An asparagine on one of the target's helices was the landmark of this site, surrounded by aromatic side chains of the starting nanobody. The target was an RRM domain-containing protein from Protostomia, possibly a single domain of it. The structures and all effects on binding described here were estimates from computation, and none was measured.

Target sequence: MILFLLGQSLGYGFVNYVRQEDALKAVSTLNGLRLQNKTIKVSFARPSSESIKGANLYVSGLPKSMSQPELENLFRPYGQIITSRILSDNITG

Starting nanobody (VHH): EVQLVESGGGLVQAGGSLRLSCVASGISSGINYMAWYRQPPGNERDWVATIINDKIAYADSVKGRFTVSRDNAKNTLYLQMNSLEPEDTATYYCWDITNLIWGQGTLVTVSS

Structure prediction before any mutation:
Amino acid sequence: MILFLLGQSLGYGFVNYVRQEDALKAVSTLNGLRLQNKTIKVSFARPSSESIKGANLYVSGLPKSMSQPELENLFRPYGQIITSRILSDNITG
Amino acid sequence: EVQLVESGGGLVQAGGSLRLSCVASGISSGINYMAWYRQPPGNERDWVATIINDKIAYADSVKGRFTVSRDNAKNTLYLQMNSLEPEDTATYYCWDITNLIWGQGTLVTVSS
């Protein structure tokens, strides 16, 4: 019952900012941050000049217990976020 | 058990000041990665400030009025709130980012 609301995190996610300069600030501050027993890595997922005008960050090393709202809260200080998501455990995947 | 307990909330007149405390009770390896959030009545939880080691960031709406500090000897995070405005009315929460633990919140009401 409870699991219908959330999949299990795979420890990876994305955070897409409106402004690239804000994404740079997030990388410089959060890359290498320790969360519980893990050290997260934050990097640009891919440069884009056409499909997305913001800056998309790839985040790995997230604790399995971290929710998508918590991921967004962690990145919130650095700028306006377009989208954020955590890759969830798909039993088929 | 690790818990965060906020205190110092209350009723204050606009223009006034208030200091919030967040005490980390239980075992913690320090309070180096912490944040303050607030939830205005009927609204979403909103970011206020974050401290990660030596770097402090503030939301634009509170910059220059609010100051974060900490006392690691007491495992206590502080939020000094000056020049309070009615829109600062909210339940204030501290967040231990390292442990992914939230406090229960303390209510701040700013009257005009």

Residues are numbered sequentially along each chain, without an antibody numbering scheme. The asparagine, target Asn73, met the binder's Tyr37, Trp95 and Trp102, with Tyr37 also hydrogen bonding to its backbone. Farther along that helix, binder Trp47 lay against Arg76 and Pro77, and binder Asp46 formed a salt bridge with Arg76. Another part of the site, the target strand and loop from Leu33 to Gln36, was reached by binder Tyr33, Ile52 and Thr98.

## Variant 1: I97V

The swap I97V, in CDR3, was expected to hurt binding. Binder Ile97 had rested against target Leu74, and with valine the complex could not be modelled with confidence. Valine keeps the branched shape but is one carbon shorter, so it may have fitted this hydrophobic spot less well.

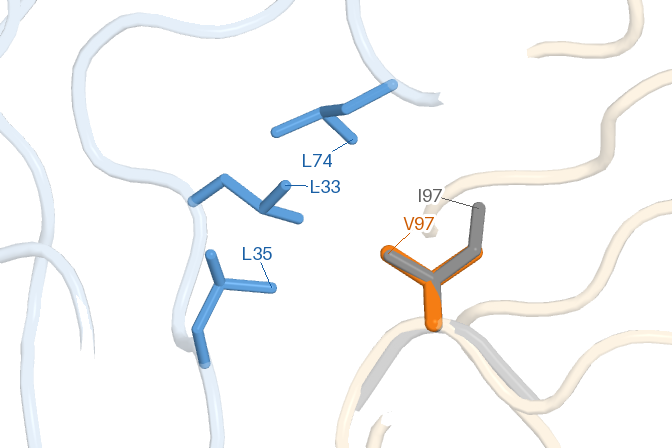
I97V near target Leu33, Leu35 and Leu74, with the old side chain in gray, the new one in orange and target residues in blue. These views use one predicted model apiece and draw its polar contacts as dashes; the discussion ignores those that don't recur across predictions.

## Variant 2: L100I

L100I was predicted to be deleterious. Leu100, also in CDR3, had made nonpolar contact with Pro63 and Met66 in a target loop, whereas the isoleucine variant had no reliable placement. The two side chains are isomers, which suggested that shape mattered here as well as hydrophobicity.

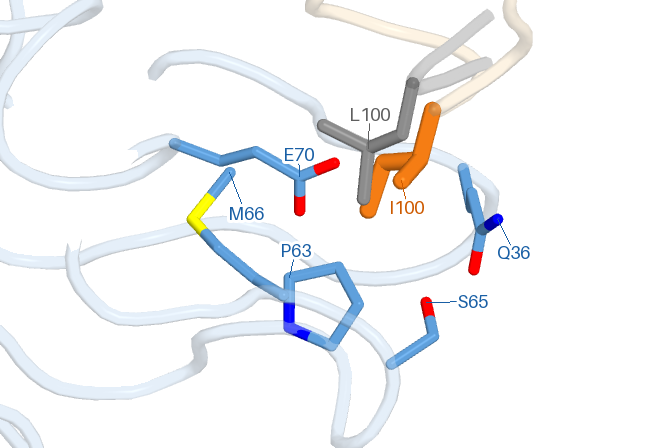
L100I with target Gln36, Pro63, Met66 and Glu70.

## Variant 3: L100F

Placing an aromatic ring at the same position, L100F, was expected to hurt. The binding mode became uncertain, leaving no clear replacement for leucine's contacts with target Pro63 and Met66. A flat, rigid ring presumably could not reproduce the fit of leucine's forked tip.

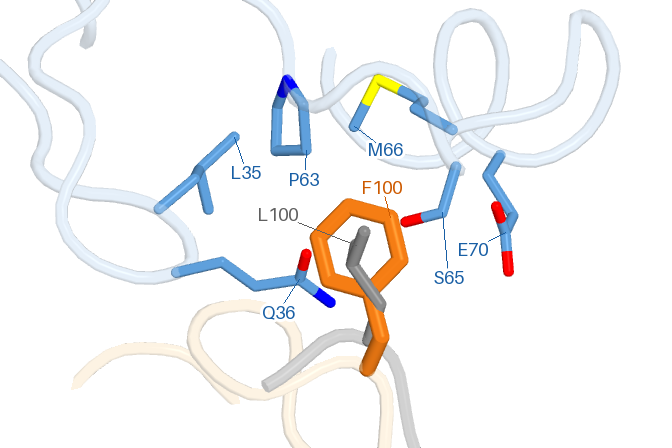
L100F beside target Gln36, Pro63 and Met66.

## Variant 4: W95N

For W95N, the predicted effect was deleterious. Binder Trp95 in CDR3 had spread its indole across Glu70, Asn73 and Leu74 of the target helix. Asparagine, small and polar, gave no trustworthy complex, probably because it could not cover that surface.

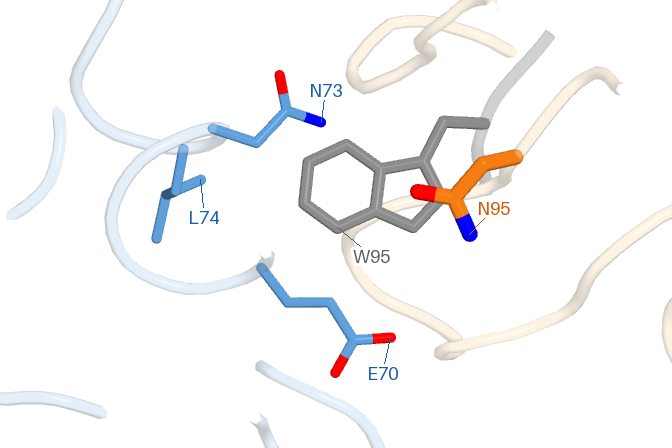
W95N facing target Glu70, Asn73 and Leu74.

## Variant 5: I97L

I97L was expected to hurt binding relative to the starting design. Isoleucine's contact with target Leu74 gave way to an unresolved arrangement of the two proteins. Since leucine has the same volume, the loss of branching next to the backbone may have altered the fit or the shape of CDR3.

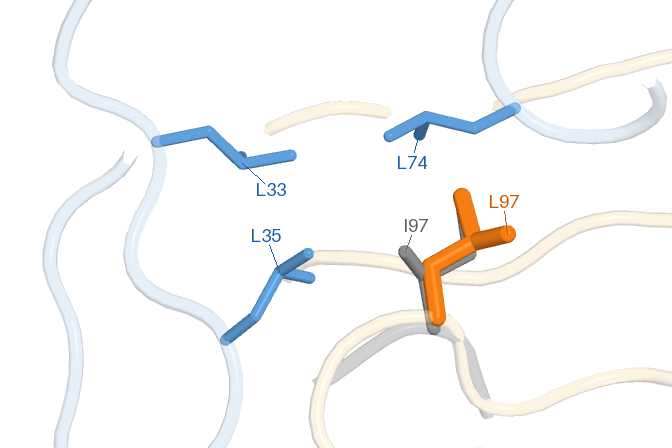
I97L, laid onto the earlier design's pose, with target Leu33, Leu35 and Leu74.

## Variant 6: T98R

T98R, in CDR3, was predicted to be beneficial and became the best design so far. Binder Thr98 had formed a backbone-to-backbone hydrogen bond with target Gln36. Arg98 kept it and added a hydrogen bond to the backbone of target Arg34, despite bringing two positive charges close together.

The surroundings shifted too. Binder Asn99 gained a backbone hydrogen bond to Gln36, Leu100 settled against Gln36, and Thr50 met Pro77, while binder Tyr33 lost touch with Arg34 and Ile52 with Leu33. The added contacts apparently outweighed these losses and any repulsion.

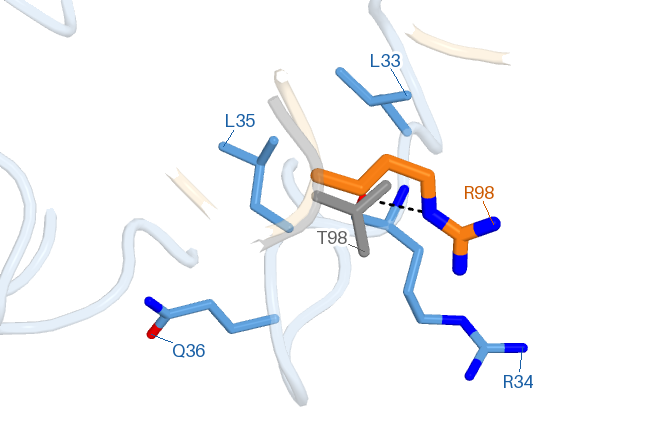
T98R along target Leu33, Arg34, Leu35 and Gln36.

## Variant 7: N99S

Made with Arg98 in place, N99S was predicted to be neutral and was not carried forward. Binder Ser99 made the same backbone hydrogen bond to target Gln36 as Asn99 had. A contact through the main chain can plausibly be supplied by either small polar residue.

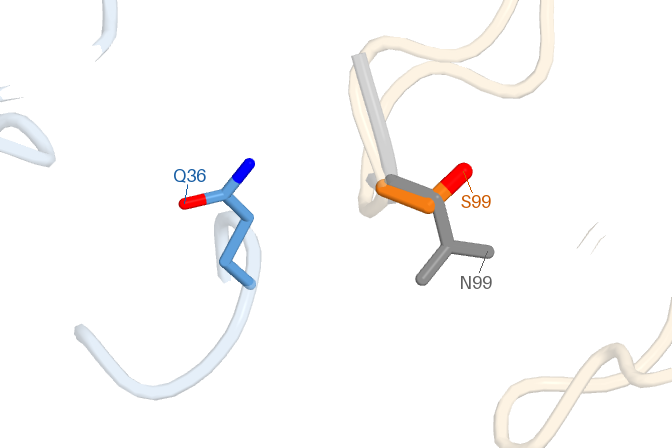
N99S next to target Gln36.

## Variant 8: R98N

Compared with the T98R design, R98N was expected to hurt. Binder Asn98 retained the hydrogen bonds to the backbones of target Arg34 and Gln36 and removed the pairing of like charges. The contacts therefore did not explain the loss, though they suggested that arginine offered more than hydrogen bonding.

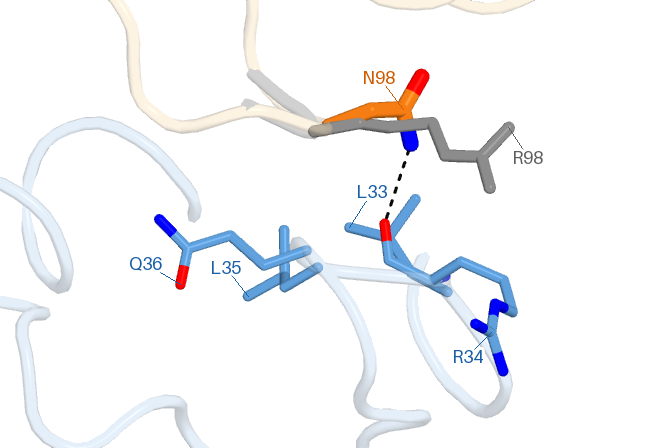
R98N with the target segment from Leu33 to Gln36.

## Variant 9: R98K

R98K was predicted to be strongly deleterious. Where binder Arg98 had bonded to target Arg34 and Gln36, lysine left the whole interface in doubt. Positive charge alone was evidently insufficient, and the flat guanidinium group, with its several hydrogen bond donors, may have mattered.

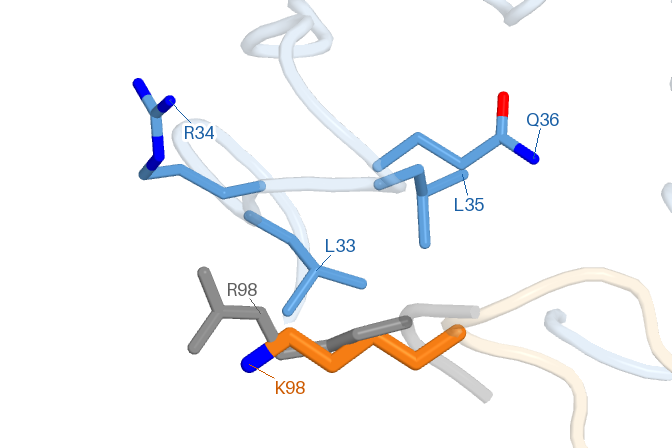
R98K near target Leu33, Arg34, Leu35 and Gln36.

## Variant 10: R98Y

A tyrosine at this position, R98Y, was expected to hurt. No dependable model emerged to show whether arginine's hydrogen bonds to the target backbone survived. Tyrosine is large and can donate a hydrogen bond, but its ring may have been too stiff to lie along the strand.

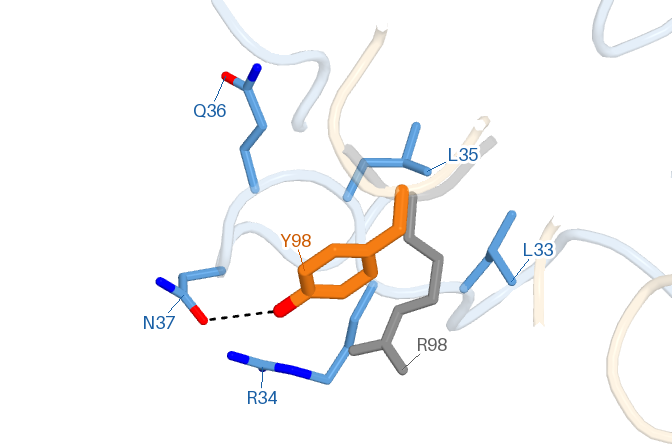
R98Y alongside target Leu33 to Asn37.

## Variant 11: Y33W

The CDR1 swap Y33W was expected to hurt considerably. Binder Tyr33 had leaned on target Leu33, and with tryptophan the nanobody had no well-defined position. The larger ring system may have crowded this contact, although the missing hydroxyl could also have played a part.

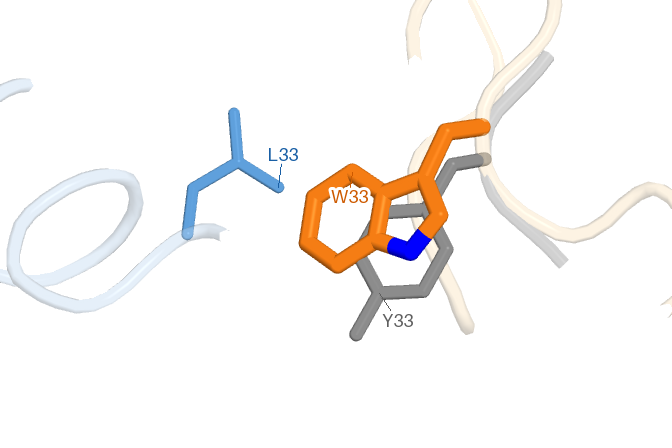
Binder Y33W beside target Leu33.

## Variant 12: W95L

W95L was predicted to be highly deleterious. Binder Trp95 had covered target Glu70, Asn73 and Leu74, and leucine yielded no convincing complex. Taken with the asparagine variant, this suggested that the helix needed the broad face of the indole, which an aliphatic side chain could not provide.

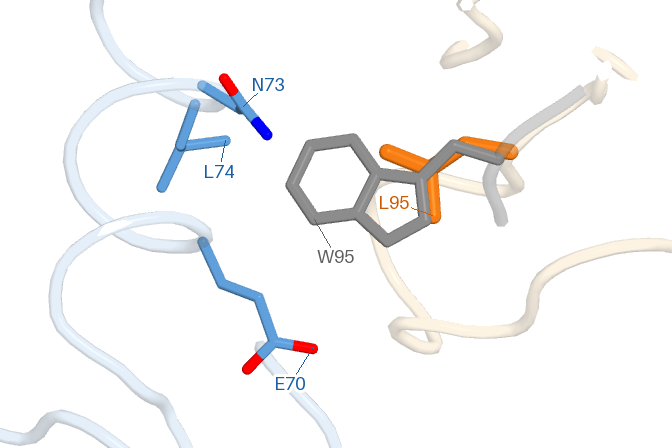
W95L opposite target Glu70, Asn73 and Leu74.

## Variant 13: R98D

The charge reversal R98D was expected to hurt badly. An aspartate might have paired with target Arg34, yet the backbone bonds made by binder Arg98 were replaced only by an uncertain model. A short carboxylate cannot donate a hydrogen bond to a backbone carbonyl, which may have counted for more than charge complementarity.

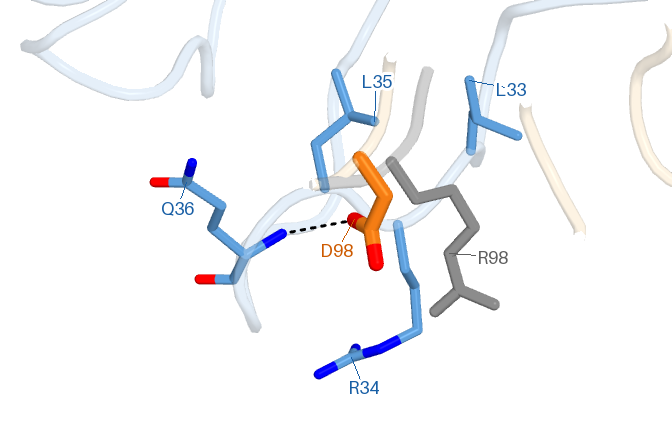
R98D with target Arg34 and its neighbours Leu33, Leu35 and Gln36.

## Variant 14: I97L

I97L, this time on the T98R design, was predicted to be strongly deleterious. Binder Ile97 only grazed target Leu33, Leu35 and Leu74 here, but leucine again prevented a reliable placement. Such light contacts hardly accounted for so large an effect, so isoleucine may also have been shaping the loop.

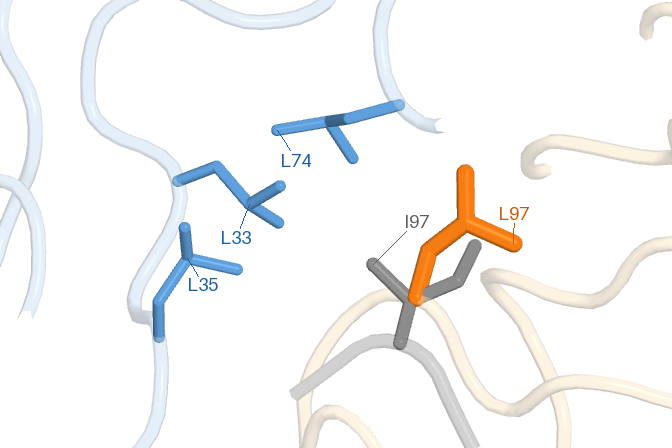
I97L in the Arg98 design, with target Leu33, Leu35 and Leu74.

## Variant 15: I31V

I31V, in CDR1, was expected to help, and it joined T98R in the best design so far. Neither isoleucine nor valine at binder position 31 made lasting contact with the target. Elsewhere, binder Arg98 came to rest against target Leu33. The effect was presumably indirect, perhaps a small adjustment between the loops.

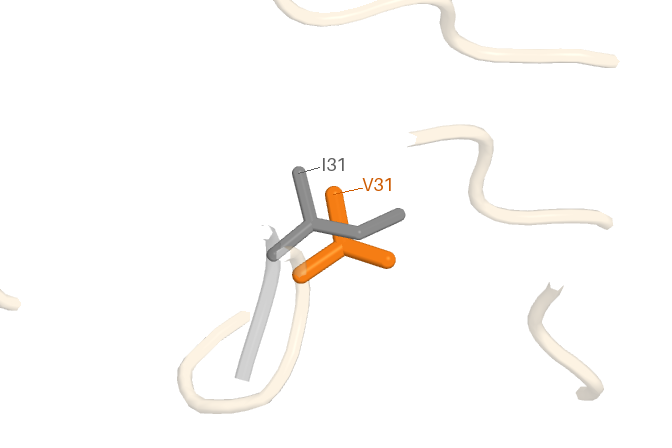
I31V, with no target residue close enough to be drawn.

## Variant 16: A57F

A57F, in CDR2, was predicted to be beneficial and was kept along with I31V and T98R. Binder Ala57 had touched only target Pro77, while Phe57 also reached Thr29 and Tyr78. Aromatic rings pack well against proline and tyrosine, and this added coverage probably outweighed the loss of binder Trp95's contact with Glu70 and Asn99's hydrogen bond to Gln36.

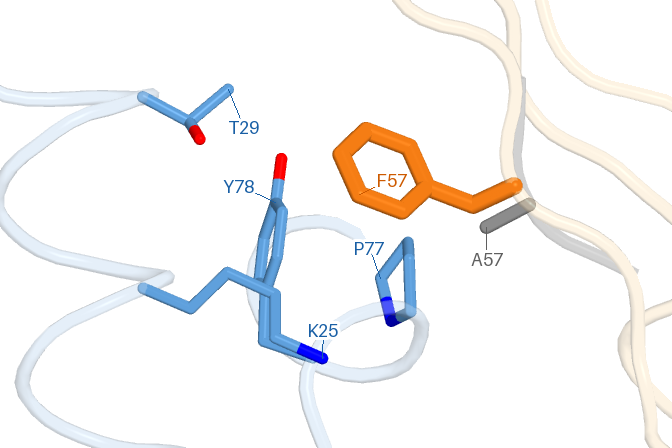
A57F among target Lys25, Thr29, Pro77 and Tyr78.

## Variant 17: R98V

Against the design with those three swaps, R98V was expected to hurt greatly. Binder Arg98 by then lay along target Leu33 and Arg34. Val98 kept only the backbone hydrogen bond with Gln36, and binder Leu100 lost its contact with Gln36, although Trp95 regained Glu70. Valine was probably too short to cover the strand, and removing the like charges did not compensate.

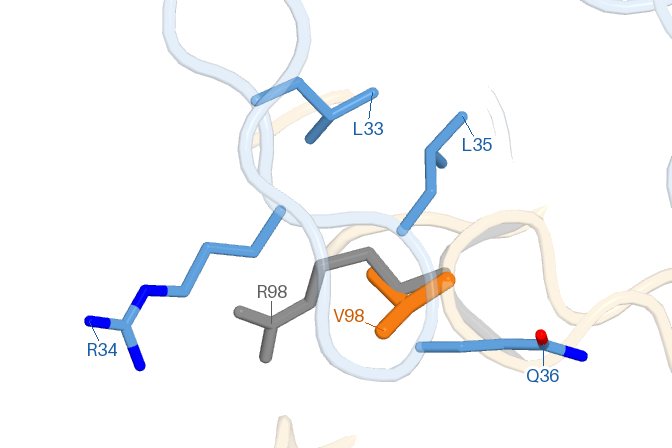
R98V across from target Leu33, Arg34, Leu35 and Gln36.

## Variant 18: W95R

The prediction for W95R was strongly deleterious. Binder Trp95 had been seated on target Asn73 and Leu74, and with arginine no credible interface was found, even with acidic Glu70 nearby. A flexible, charged side chain seemed a poor substitute for a broad, largely nonpolar ring.

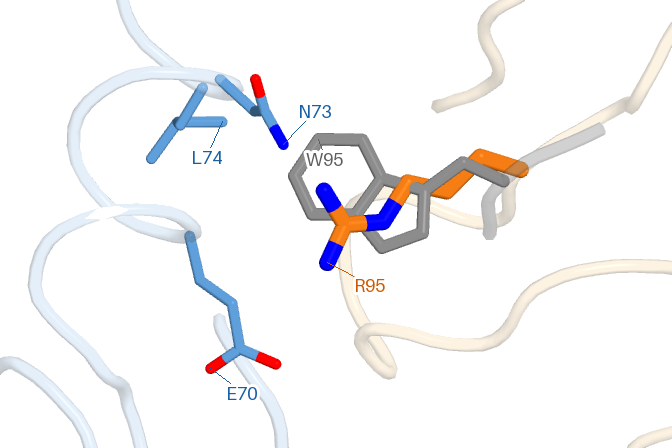
W95R near target Glu70, Asn73 and Leu74.

## Variant 19: I97W

I97W was expected to hurt severely. Binder Ile97 had only brushed target Leu33, Leu35 and Leu74, but the much larger tryptophan left the complex poorly defined. As smaller and equal-sized replacements had also fared worse, the position appeared to depend on isoleucine's particular shape.

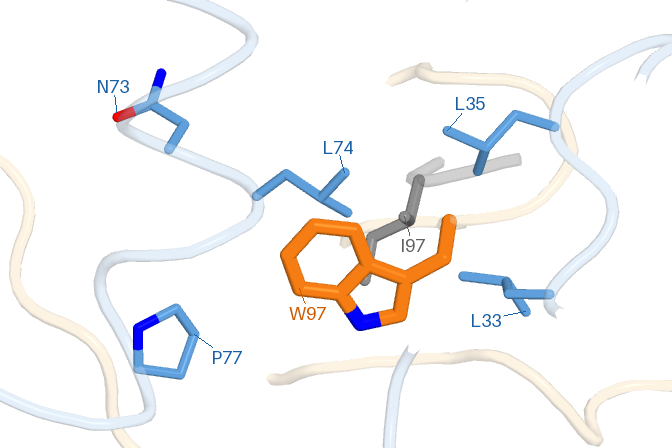
I97W with target Leu33, Leu35, Asn73, Leu74 and Pro77.

## The final design and the target's preferences

The best design overall was variant 16, carrying I31V/A57F/T98R. It was predicted to bind far better than the starting nanobody, and its interface was modelled with confidence.

Final sequence: EVQLVESGGGLVQAGGSLRLSCVASGISSGVNYMAWYRQPPGNERDWVATIINDKIFYADSVKGRFTVSRDNAKNTLYLQMNSLEPEDTATYYCWDIRNLIWGQGTLVTVSS

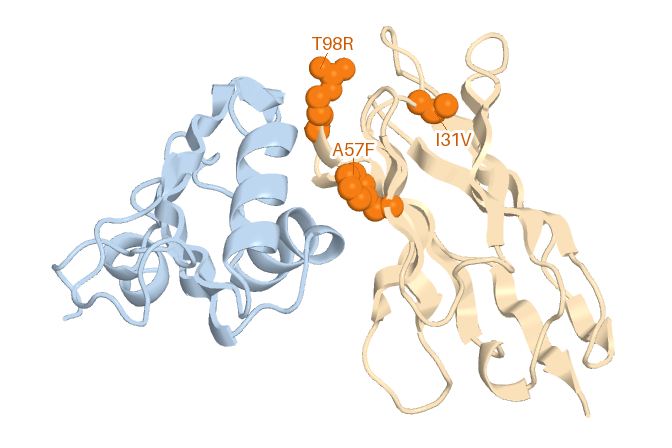
The whole final complex, with the target in pale blue, the binder in pale orange and the side chains that differ from the start as orange spheres.

The predictions favored broad aromatic coverage of the target's helical surface: binder Trp95 on Asn73 and Leu74, and Phe57 on Thr29, Pro77 and Tyr78. Binder Tyr37 on Asn73, Trp47 on Arg76 and Pro77, Thr50 on Pro77 and Ile52 on Thr29 completed this face, though none of these was varied.

Along the target strand, the predictions favored arginine at binder position 98, long enough to lie on Leu33 and Arg34 while its backbone bonded to Gln36. They also preferred Tyr33 against target Leu33, isoleucine at 97, and leucine at 100, which ended up against Gln36. Position 99 accepted asparagine or serine, and valine was favored at 31, away from the target.

The changes to avoid, on these predictions, were giving up the indole at 95, putting tryptophan at 33 or 97, and replacing Arg98, even with lysine or with an acid that could complement target Arg34. Seemingly mild exchanges among hydrophobic residues at 97 and 100 were also disfavored, suggesting that this target selected for side-chain shape as much as for chemical class.